# Nanobody substitutions against a CopG domain protein

The target is a ribbon-helix-helix protein CopG domain-containing protein from Actinomycetes.

Target sequence: MTSALVENLPRETADFLHRRTRRAGAGSVAEHVRHELITLARERAPIDNVVELAAEPDARPLPRPEVDHDAAILRSAYALPDDVWDVLCLRAAATGVPVSDYVHDELIALSRRTTIDDVMWEFGEVQAADPSLDIDFDAVLKAARYARGLD

Starting nanobody, numbered sequentially along the chain: QVQLVESGGGVVQPGRSLRLSCAASGSVYSIDLMGWYRQAPGKQRELVASIFHIFDFINYADSVKGRFTISRDNSKNTMYLQMNSLKPEDTAVYYCYAMKLRPGDGPGDEKYKYWGQGTQVTVSS

The predicted pose of the binder on its target:
Amino acid sequence: MTSALVENLPRETADFLHRRTRRAGAGSVAEHVRHELITLARERAPIDNVVELAAEPDARPLPRPEVDHDAAILRSAYALPDDVWDVLCLRAAATGVPVSDYVHDELIALSRRTTIDDVMWEFGEVQAADPSLDIDFDAVLKAARYARGLD
Amino acid sequence: QVQLVESGGGVVQPGRSLRLSCAASGSVYSIDLMGWYRQAPGKQRELVASIFHIFDFINYADSVKGRFTISRDNSKNTMYLQMNSLKPEDTAVYYCYAMKLRPGDGPGDEKYKYWGQGTQVTVSS
Repeated sequence: MTSALVENLPRETADFLHRRTRRAGAGSVAEHVRHELITLARERAPIDNVVELAAEPDARPLPRPEVDHDAAILRSAYALPDDVWDVLCLRAAATGVPVSDYVHDELIALSRRTTIDDVMWEFGEVQAADPSLDIDFDAVLKAARYARGLD
Repeated sequence: QVQLVESGGGVVQPGRSLRLSCAASGSVYSIDLMGWYRQAPGKQRELVASIFHIFDFINYADSVKGRFTISRDNSKNTMYLQMNSLKPEDTAVYYCYAMKLRPGDGPGDEKYKYWGQGTQVTVSS
């Protein structure tokens, strides 16, 4: 089984991805993860310096990514486009890990970047589930801004 | 599935204090909110206080502000309600409450709201 599938991610990361899926109105968590990985691949990452050095004419070539069953399962599960998949595989090779481990670690890192908008949306969902809570959203916003200023 | 067990209720004179406890067990990960509701005879259940997982944000009903304090001990999965300056109007069964927006991992764990059995608080002379 591939470590980067949602059922194999840490509980906090899976919970984050499910919340983002609901907020985005996506049809499934896999569809939402697909969009997150596309965004990840199309943004420059520090490891790309290593990828680019390996592409110079006199450089030692990066190992070709091994085509294995776990990699194919991962690509298929998220329906990743060729250009996105190629970037992820090159970054994984430059990092020295299987592509499934690379994606696993990147999804964990993503879940640690919860935004103020994520927080406000979550409190809204809690309020909708129980109107008797009478949440003070101005107080929530102030608390969220304060906590991020101290991080 | 989440199980909630309340304790600390009793009979006290007006002006005295009580401390309620609610121990949570089971699938306690991902609880978004815990809190206390109360129900007096012949009245509807009402929110007393809640504490949110996010930043330990706390909300109180106006009728208890300044007198009641909610807190929790994450190492024991236990929430507390310190009730000071008790009034006869505070007489009620107090229920521990928890909410999860995300269902748990198993069949039948689709409930978003969990209730304790309640603990009686009686304030009378």

All structures and effects described here, whether gains, losses or ties, are computed rather than measured.

## The CDR2 patch and the CDR3 loop

Mutant 1 combines L33V, I54L, F55L and G106D. In the starting binder, Leu33 packs against target Leu133, Ile54 against Glu122 and Phe123, and Phe55 against Val119, Ala143, Ala144 and Ala147; Gly106 has no steady partner. The predicted effect is positive, and this mutant becomes the template for further substitutions.

Binder Leu54 adds target Val119, Leu55 gives up Ala147, Val33 keeps Leu133, and Asp106 stays free. Hydrogen bonds from binder Ser30 to target Asp15 and from Tyr37 to Asp130 disappear. The paired leucines may fit this largely nonpolar surface better, but no single substitution can be credited.

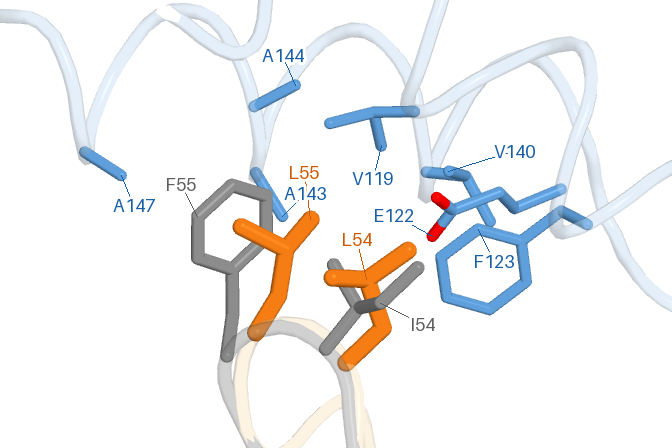
F55L and I54L near target Val119, Phe123 and Ala144, with old side chains gray, new ones orange and target residues blue. Throughout, dashed lines are the polar contacts of just the one model drawn; some don't hold up in repeat predictions, and the text doesn't count them.

Mutant 2 carries Y97P, G104N and D109P. Binder Tyr97 hydrogen-bonds to target Asp130, Gly104 grazes Asp15, His18 and Arg22, and Asp109 has no stable contact. The modelled interaction gets much weaker, with no reliable pose. Proline cannot supply the tyrosine's hydrogen bond, and the added prolines may distort the base and course of CDR3.

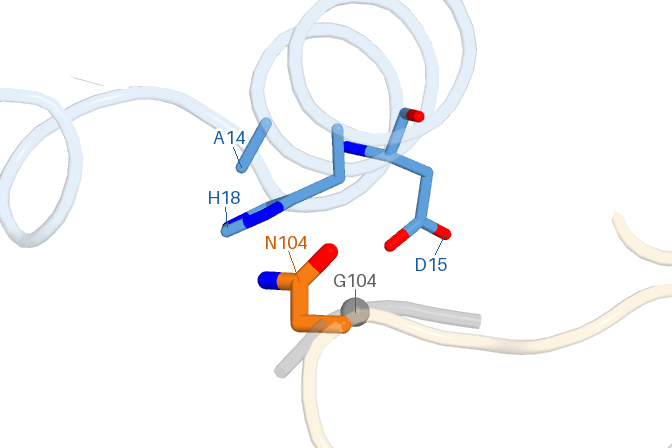
G104N beside target Ala14, Asp15 and His18.

Mutant 3 introduces L54D, P103Y and D105H. The template's Leu54 lies against target Val119, Glu122 and Phe123, Pro103 brushes Asp15, and Asp105 rests on His18. This mutant ranks far lower. Binder Asp54 retains only Phe123 and His105 loses its hold, although Tyr103 reaches target His18, Arg19 and Arg22, and Lys113 forms a salt bridge with Asp130. A likely cost is placing a carboxylate between nonpolar residues and the acidic Glu122.

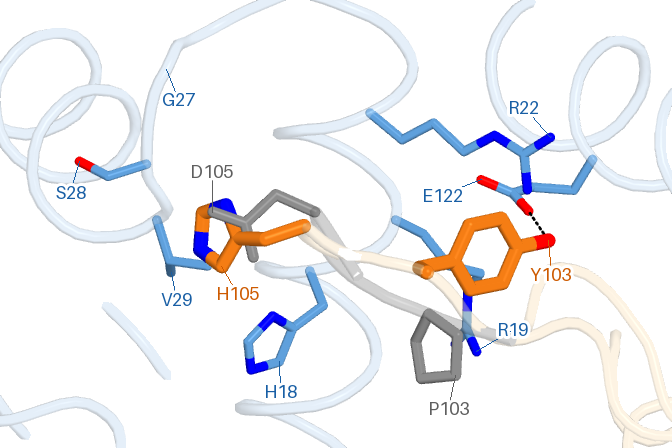
P103Y and D105H near target His18, Arg19 and Arg22, with the old binder overlaid on the new pose.

Mutant 4 contains Y29W, S50F, L55I and P103L. Binder Tyr29 packs against target Arg11 and Leu55 against Val119, Ala143 and Ala144, while Ser50 lightly touches Leu133 and Pro103 Asp15. The set is predicted to weaken binding greatly. Binder Trp29 keeps Arg11, Ile55 adds Phe123, Phe50 meets Leu133, and Leu103 skims His18 and Arg22. However, binder Val33 shifts from Leu133 to Val126, and Leu54 loses Phe123. The new side chains may crowd out established packing, a cost that a new salt bridge from binder Asp32 to target Arg19 apparently cannot repay.

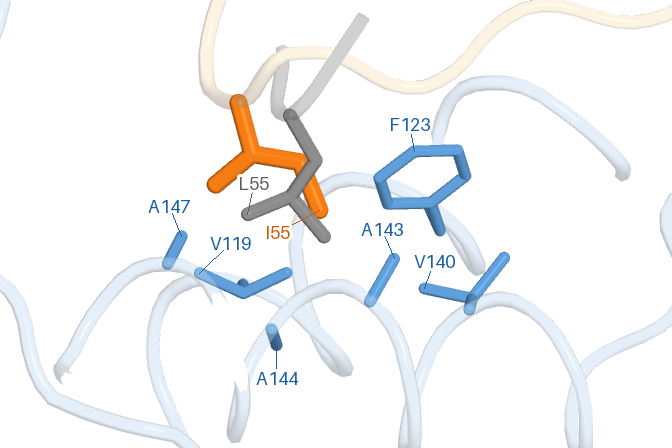
L55I among target Val119, Phe123, Ala143 and Ala144.

Mutant 5 joins F57L, M99N, D105T and D109G. Binder Phe57 covers target Phe123, Ala139, Val140 and Ala143, Met99 sits on Val126 and Ala129, Asp105 meets His18, and Asp109 is unpaired. The predicted effect is strongly negative, and the complex has no dependable arrangement. Shrinking one hydrophobic anchor while making another polar plausibly removes too much buried surface.

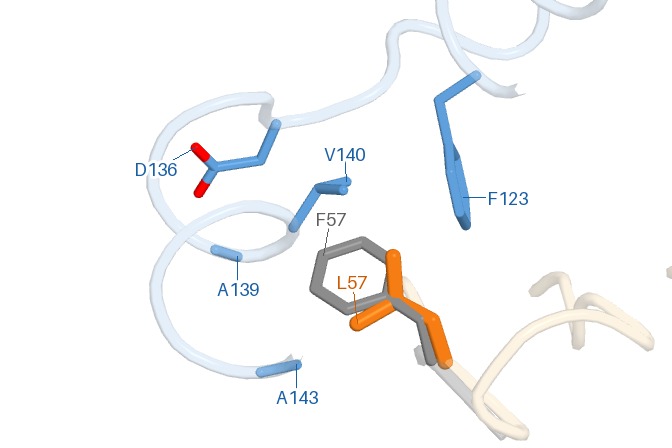
F57L near target Phe123, Ala139, Val140 and Ala143.

## CDR3 and the target helix around His18

Mutant 6 tests P103Y alone, replacing a binder proline that only brushes target Asp15. The predicted effect is essentially neutral, and the template is retained. Tyr103 packs against target Asp15, His18 and Arg22, so a broader footprint is not sufficient in itself. The tie also suggests that mutant 3 suffered mainly from its other substitutions.

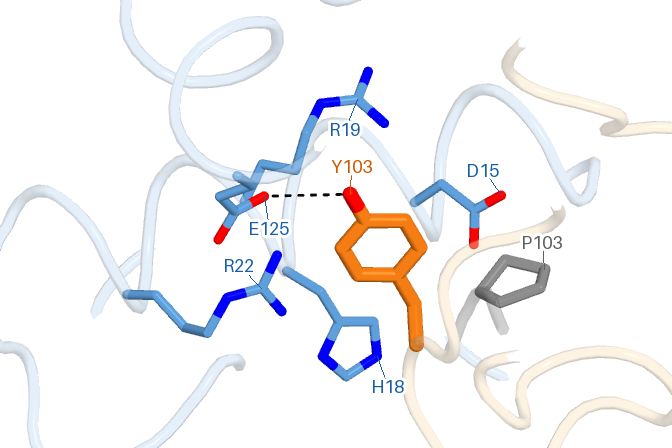
P103Y beside target Asp15, His18 and Arg22.

Mutant 7 brings together N59G, G104K and D109A. Binder Asn59 makes glancing contact with target Leu133 and Asp134, as Gly104 does with Asp15, His18 and Arg22; Asp109 has no regular partner. The modelled interaction becomes far weaker, and no trustworthy pose emerges. These faint contacts do not explain the loss. Both mutants that replace Gly104 also replace Asp109, so a need for glycine at 104 cannot be separated from a need for the acid at 109.

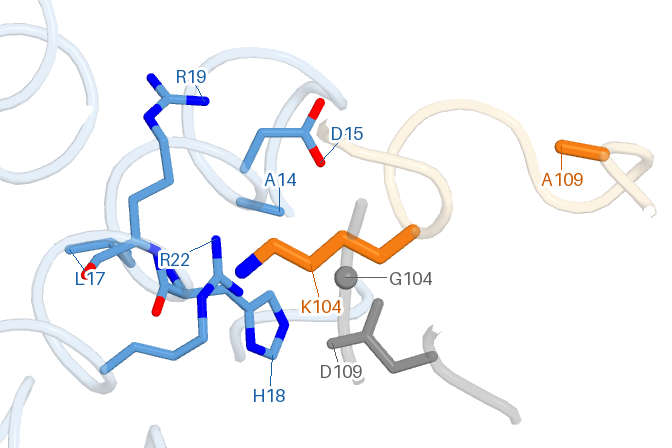
G104K and D109A near target Asp15, His18, Arg19 and Arg22, with the mutant overlaid on the template's pose.

Mutant 8 combines P103Y, P107G and G108P. Binder Pro103 grazes target Asp15, while Pro107 and Gly108 make no lasting contact. The combination is predicted to boost binding and is adopted as the template.

Binder Tyr103 now packs against target Asp15, His18, Arg19 and Glu125 and hydrogen-bonds to Glu125. Binder Met99 extends to target Asp130, while Arg102 comes near the like-charged Arg11. Positions 107 and 108 remain out of contact. Because P103Y alone is neutral, the proline–glycine exchange appears to matter, perhaps by reshaping the loop so that the tyrosine hydroxyl finds its partner.

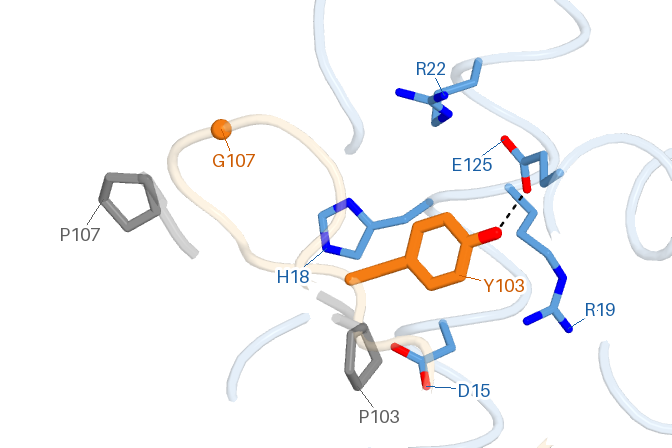
P103Y and P107G with target Asp15, His18, Arg19 and Glu125.

Mutant 9 carries Y29T, V33G, F57L and R102N. Binder Tyr29 now lacks a steady contact, Val33 rests on target Leu133, Phe57 spans Phe123, Ala139, Val140 and Ala143, and Arg102 is close to Arg11. It ranks much lower, without a credible pose. Any relief of charge repulsion is probably outweighed by lost packing at binder positions 33 and 57, although neither substitution is isolated.

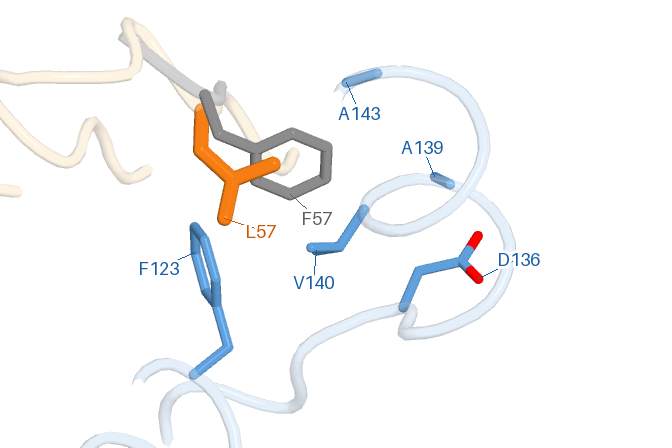
F57L near target Phe123, Ala139, Val140 and Ala143, with the mutant overlaid on the template's pose.

Mutant 10 introduces R102W, Y103K and D105L. Binder Arg102 neighbours target Arg11, Tyr103 holds its packing around His18 and its hydrogen bond to Glu125, and Asp105 skims His18. These substitutions are predicted to diminish binding. Binder Trp102 reaches His18 and Arg22, Leu105 settles on His18, and Asp32 pairs with Arg19, but Lys103 has no stable contact and Met99 loses Asp130. The new packing seemingly fails to replace the tyrosine's combination of ring and hydroxyl.

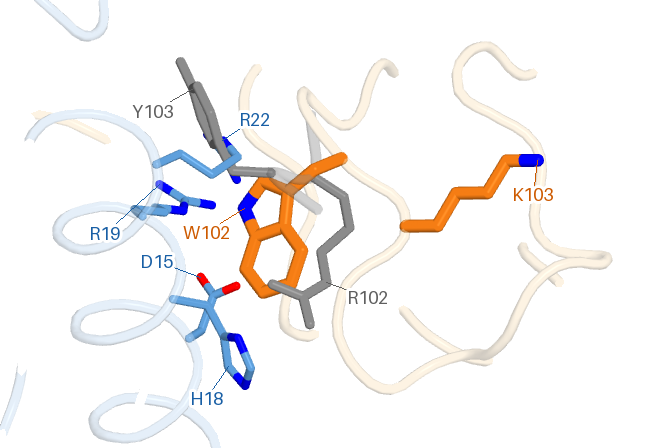
Y103K and R102W near target Asp15, His18, Arg19 and Arg22, with the old binder overlaid on the new pose.

## The surface around target Phe123

Mutant 11 contains F52L, D109N and K113T. Binder Phe52 packs against target Phe123, Val126 and Ile135, Lys113 lies against Asp130, and Asp109 has no fixed partner. The predicted effect is sharply negative, leaving the pose unresolved. Leucine may underfill the aromatic site, and threonine lacks the reach and charge that suit lysine to Asp130.

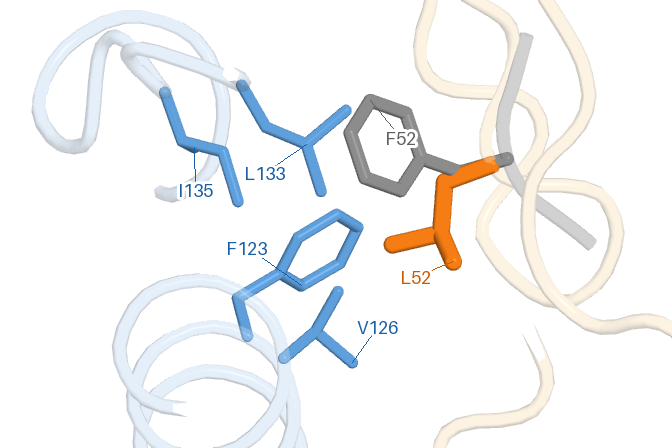
F52L among target Phe123, Val126 and Ile135, with the mutant overlaid on the template's pose.

Mutant 12 joins V33I, F52W and L55M. Binder Val33 contacts target Leu133, Phe52 contacts Phe123, Val126 and Ile135, and Leu55 contacts Val119, Ala143 and Ala144. The modelled interaction is much weaker, with no convincing placement of the binder. All the replacements are hydrophobic but larger or longer, which suggests that shape matters here as well as nonpolar character.

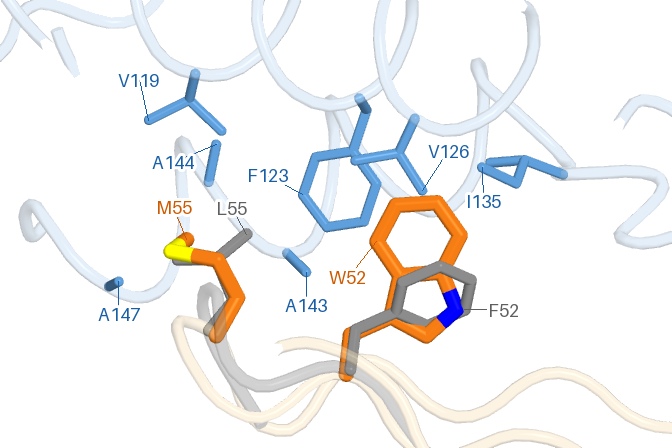
F52W and L55M near target Val119, Phe123, Val126 and Ala144, with the mutant overlaid on the template's pose.

## CDR1 and the polar rim

Mutant 13 makes the single substitution D32Q, at a binder aspartate close to the like-charged target Glu122. It ranks about level with the template, which stays in place. Binder Gln32 hydrogen-bonds to target Asp15, while His53 and the backbones of Tyr29 and Ile31 bond to Arg11. Binder Arg102 leaves Arg11, but Met99 loses Asp130 and Tyr103 loses Asp15. The polar gains and packing losses may roughly cancel.

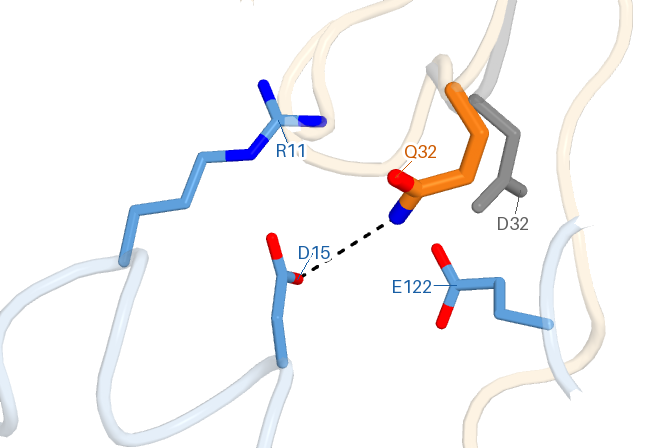
D32Q with target Arg11, Asp15 and Glu122, with the old binder overlaid on the new pose.

Mutant 14 combines S30Q, Y103L, K111Y and K113R. Binder Ser30 brushes target Arg11, Tyr103 bridges the His18 helix and Glu125, Lys111 has no consistent contact, and Lys113 rests on Asp130. The set is predicted to weaken binding substantially and yields no reliable pose. Leucine cannot reproduce the hydrogen bond to Glu125, though the other substitutions may share responsibility.

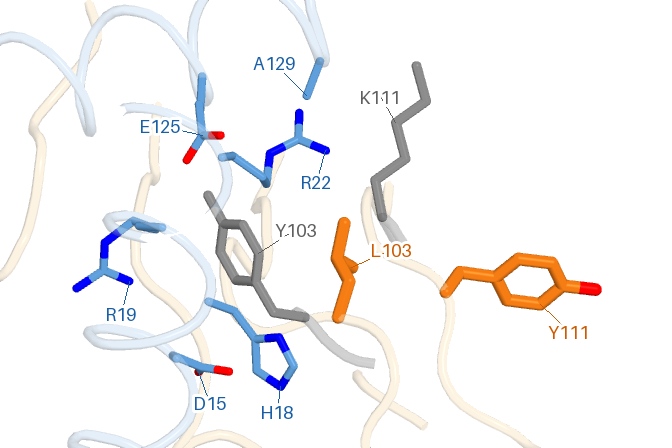
Y103L and K111Y near target His18, Glu125 and Ala129, with the mutant overlaid on the template's pose.

Mutant 15 tests Y29D alone. Binder Tyr29, which lay against target Arg11 in earlier designs, has no steady contact in the template. The substitution is predicted to strengthen binding and is kept. Asp29 also lacks a stable partner, so direct contacts do not account for the gain. Longer-range attraction to Arg11 is one possibility.

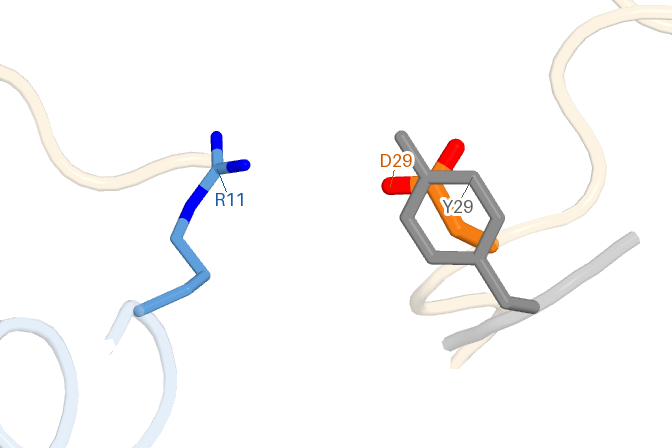
Y29D near target Arg11.

## The resulting interface

Mutant 15 is the best design overall, ranking far higher than the start, with a confidently predicted interface. It carries Y29D, L33V, I54L, F55L, P103Y, G106D, P107G and G108P.

Final sequence: QVQLVESGGGVVQPGRSLRLSCAASGSVDSIDVMGWYRQAPGKQRELVASIFHLLDFINYADSVKGRFTISRDNSKNTMYLQMNSLKPEDTAVYYCYAMKLRYGDDGPDEKYKYWGQGTQVTVSS

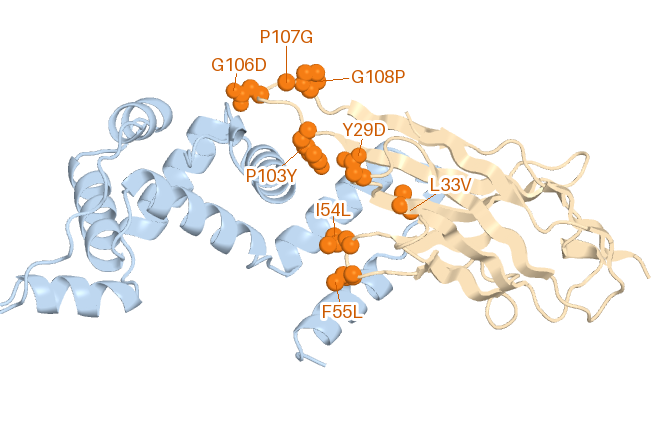
The final complex, with the target pale blue, the binder pale orange and side chains that differ from the start as orange spheres.

The predictions favor a closely fitted hydrophobic core. Binder Phe52 and Phe57 pack around target Phe123, Leu54 and Leu55 cover Val119 and its neighbours, Val33 and Leu47 meet Leu133, and Met99 and Leu101 lie on Val126.

Around that core, they favor polar groups with specific partners: binder Tyr37 with target Ser132, Tyr97 with Asp130, and Lys113 with the Ala129 backbone. Binder Tyr103, accompanied by Gly107 and Pro108, covers the His18 helix and bonds to Glu125. An acid is preferred to tyrosine at binder position 29, and Asp109 forms a salt bridge with target Arg22 in the final model.

The predictions argue against putting charge into the nonpolar patch, resizing the core phenylalanines, crowding target Leu133, or replacing binder Tyr97, Tyr103 or Gly104. These cautions come from combined substitutions, so each is provisional. Added contacts alone are a poor guide, particularly when they displace existing packing.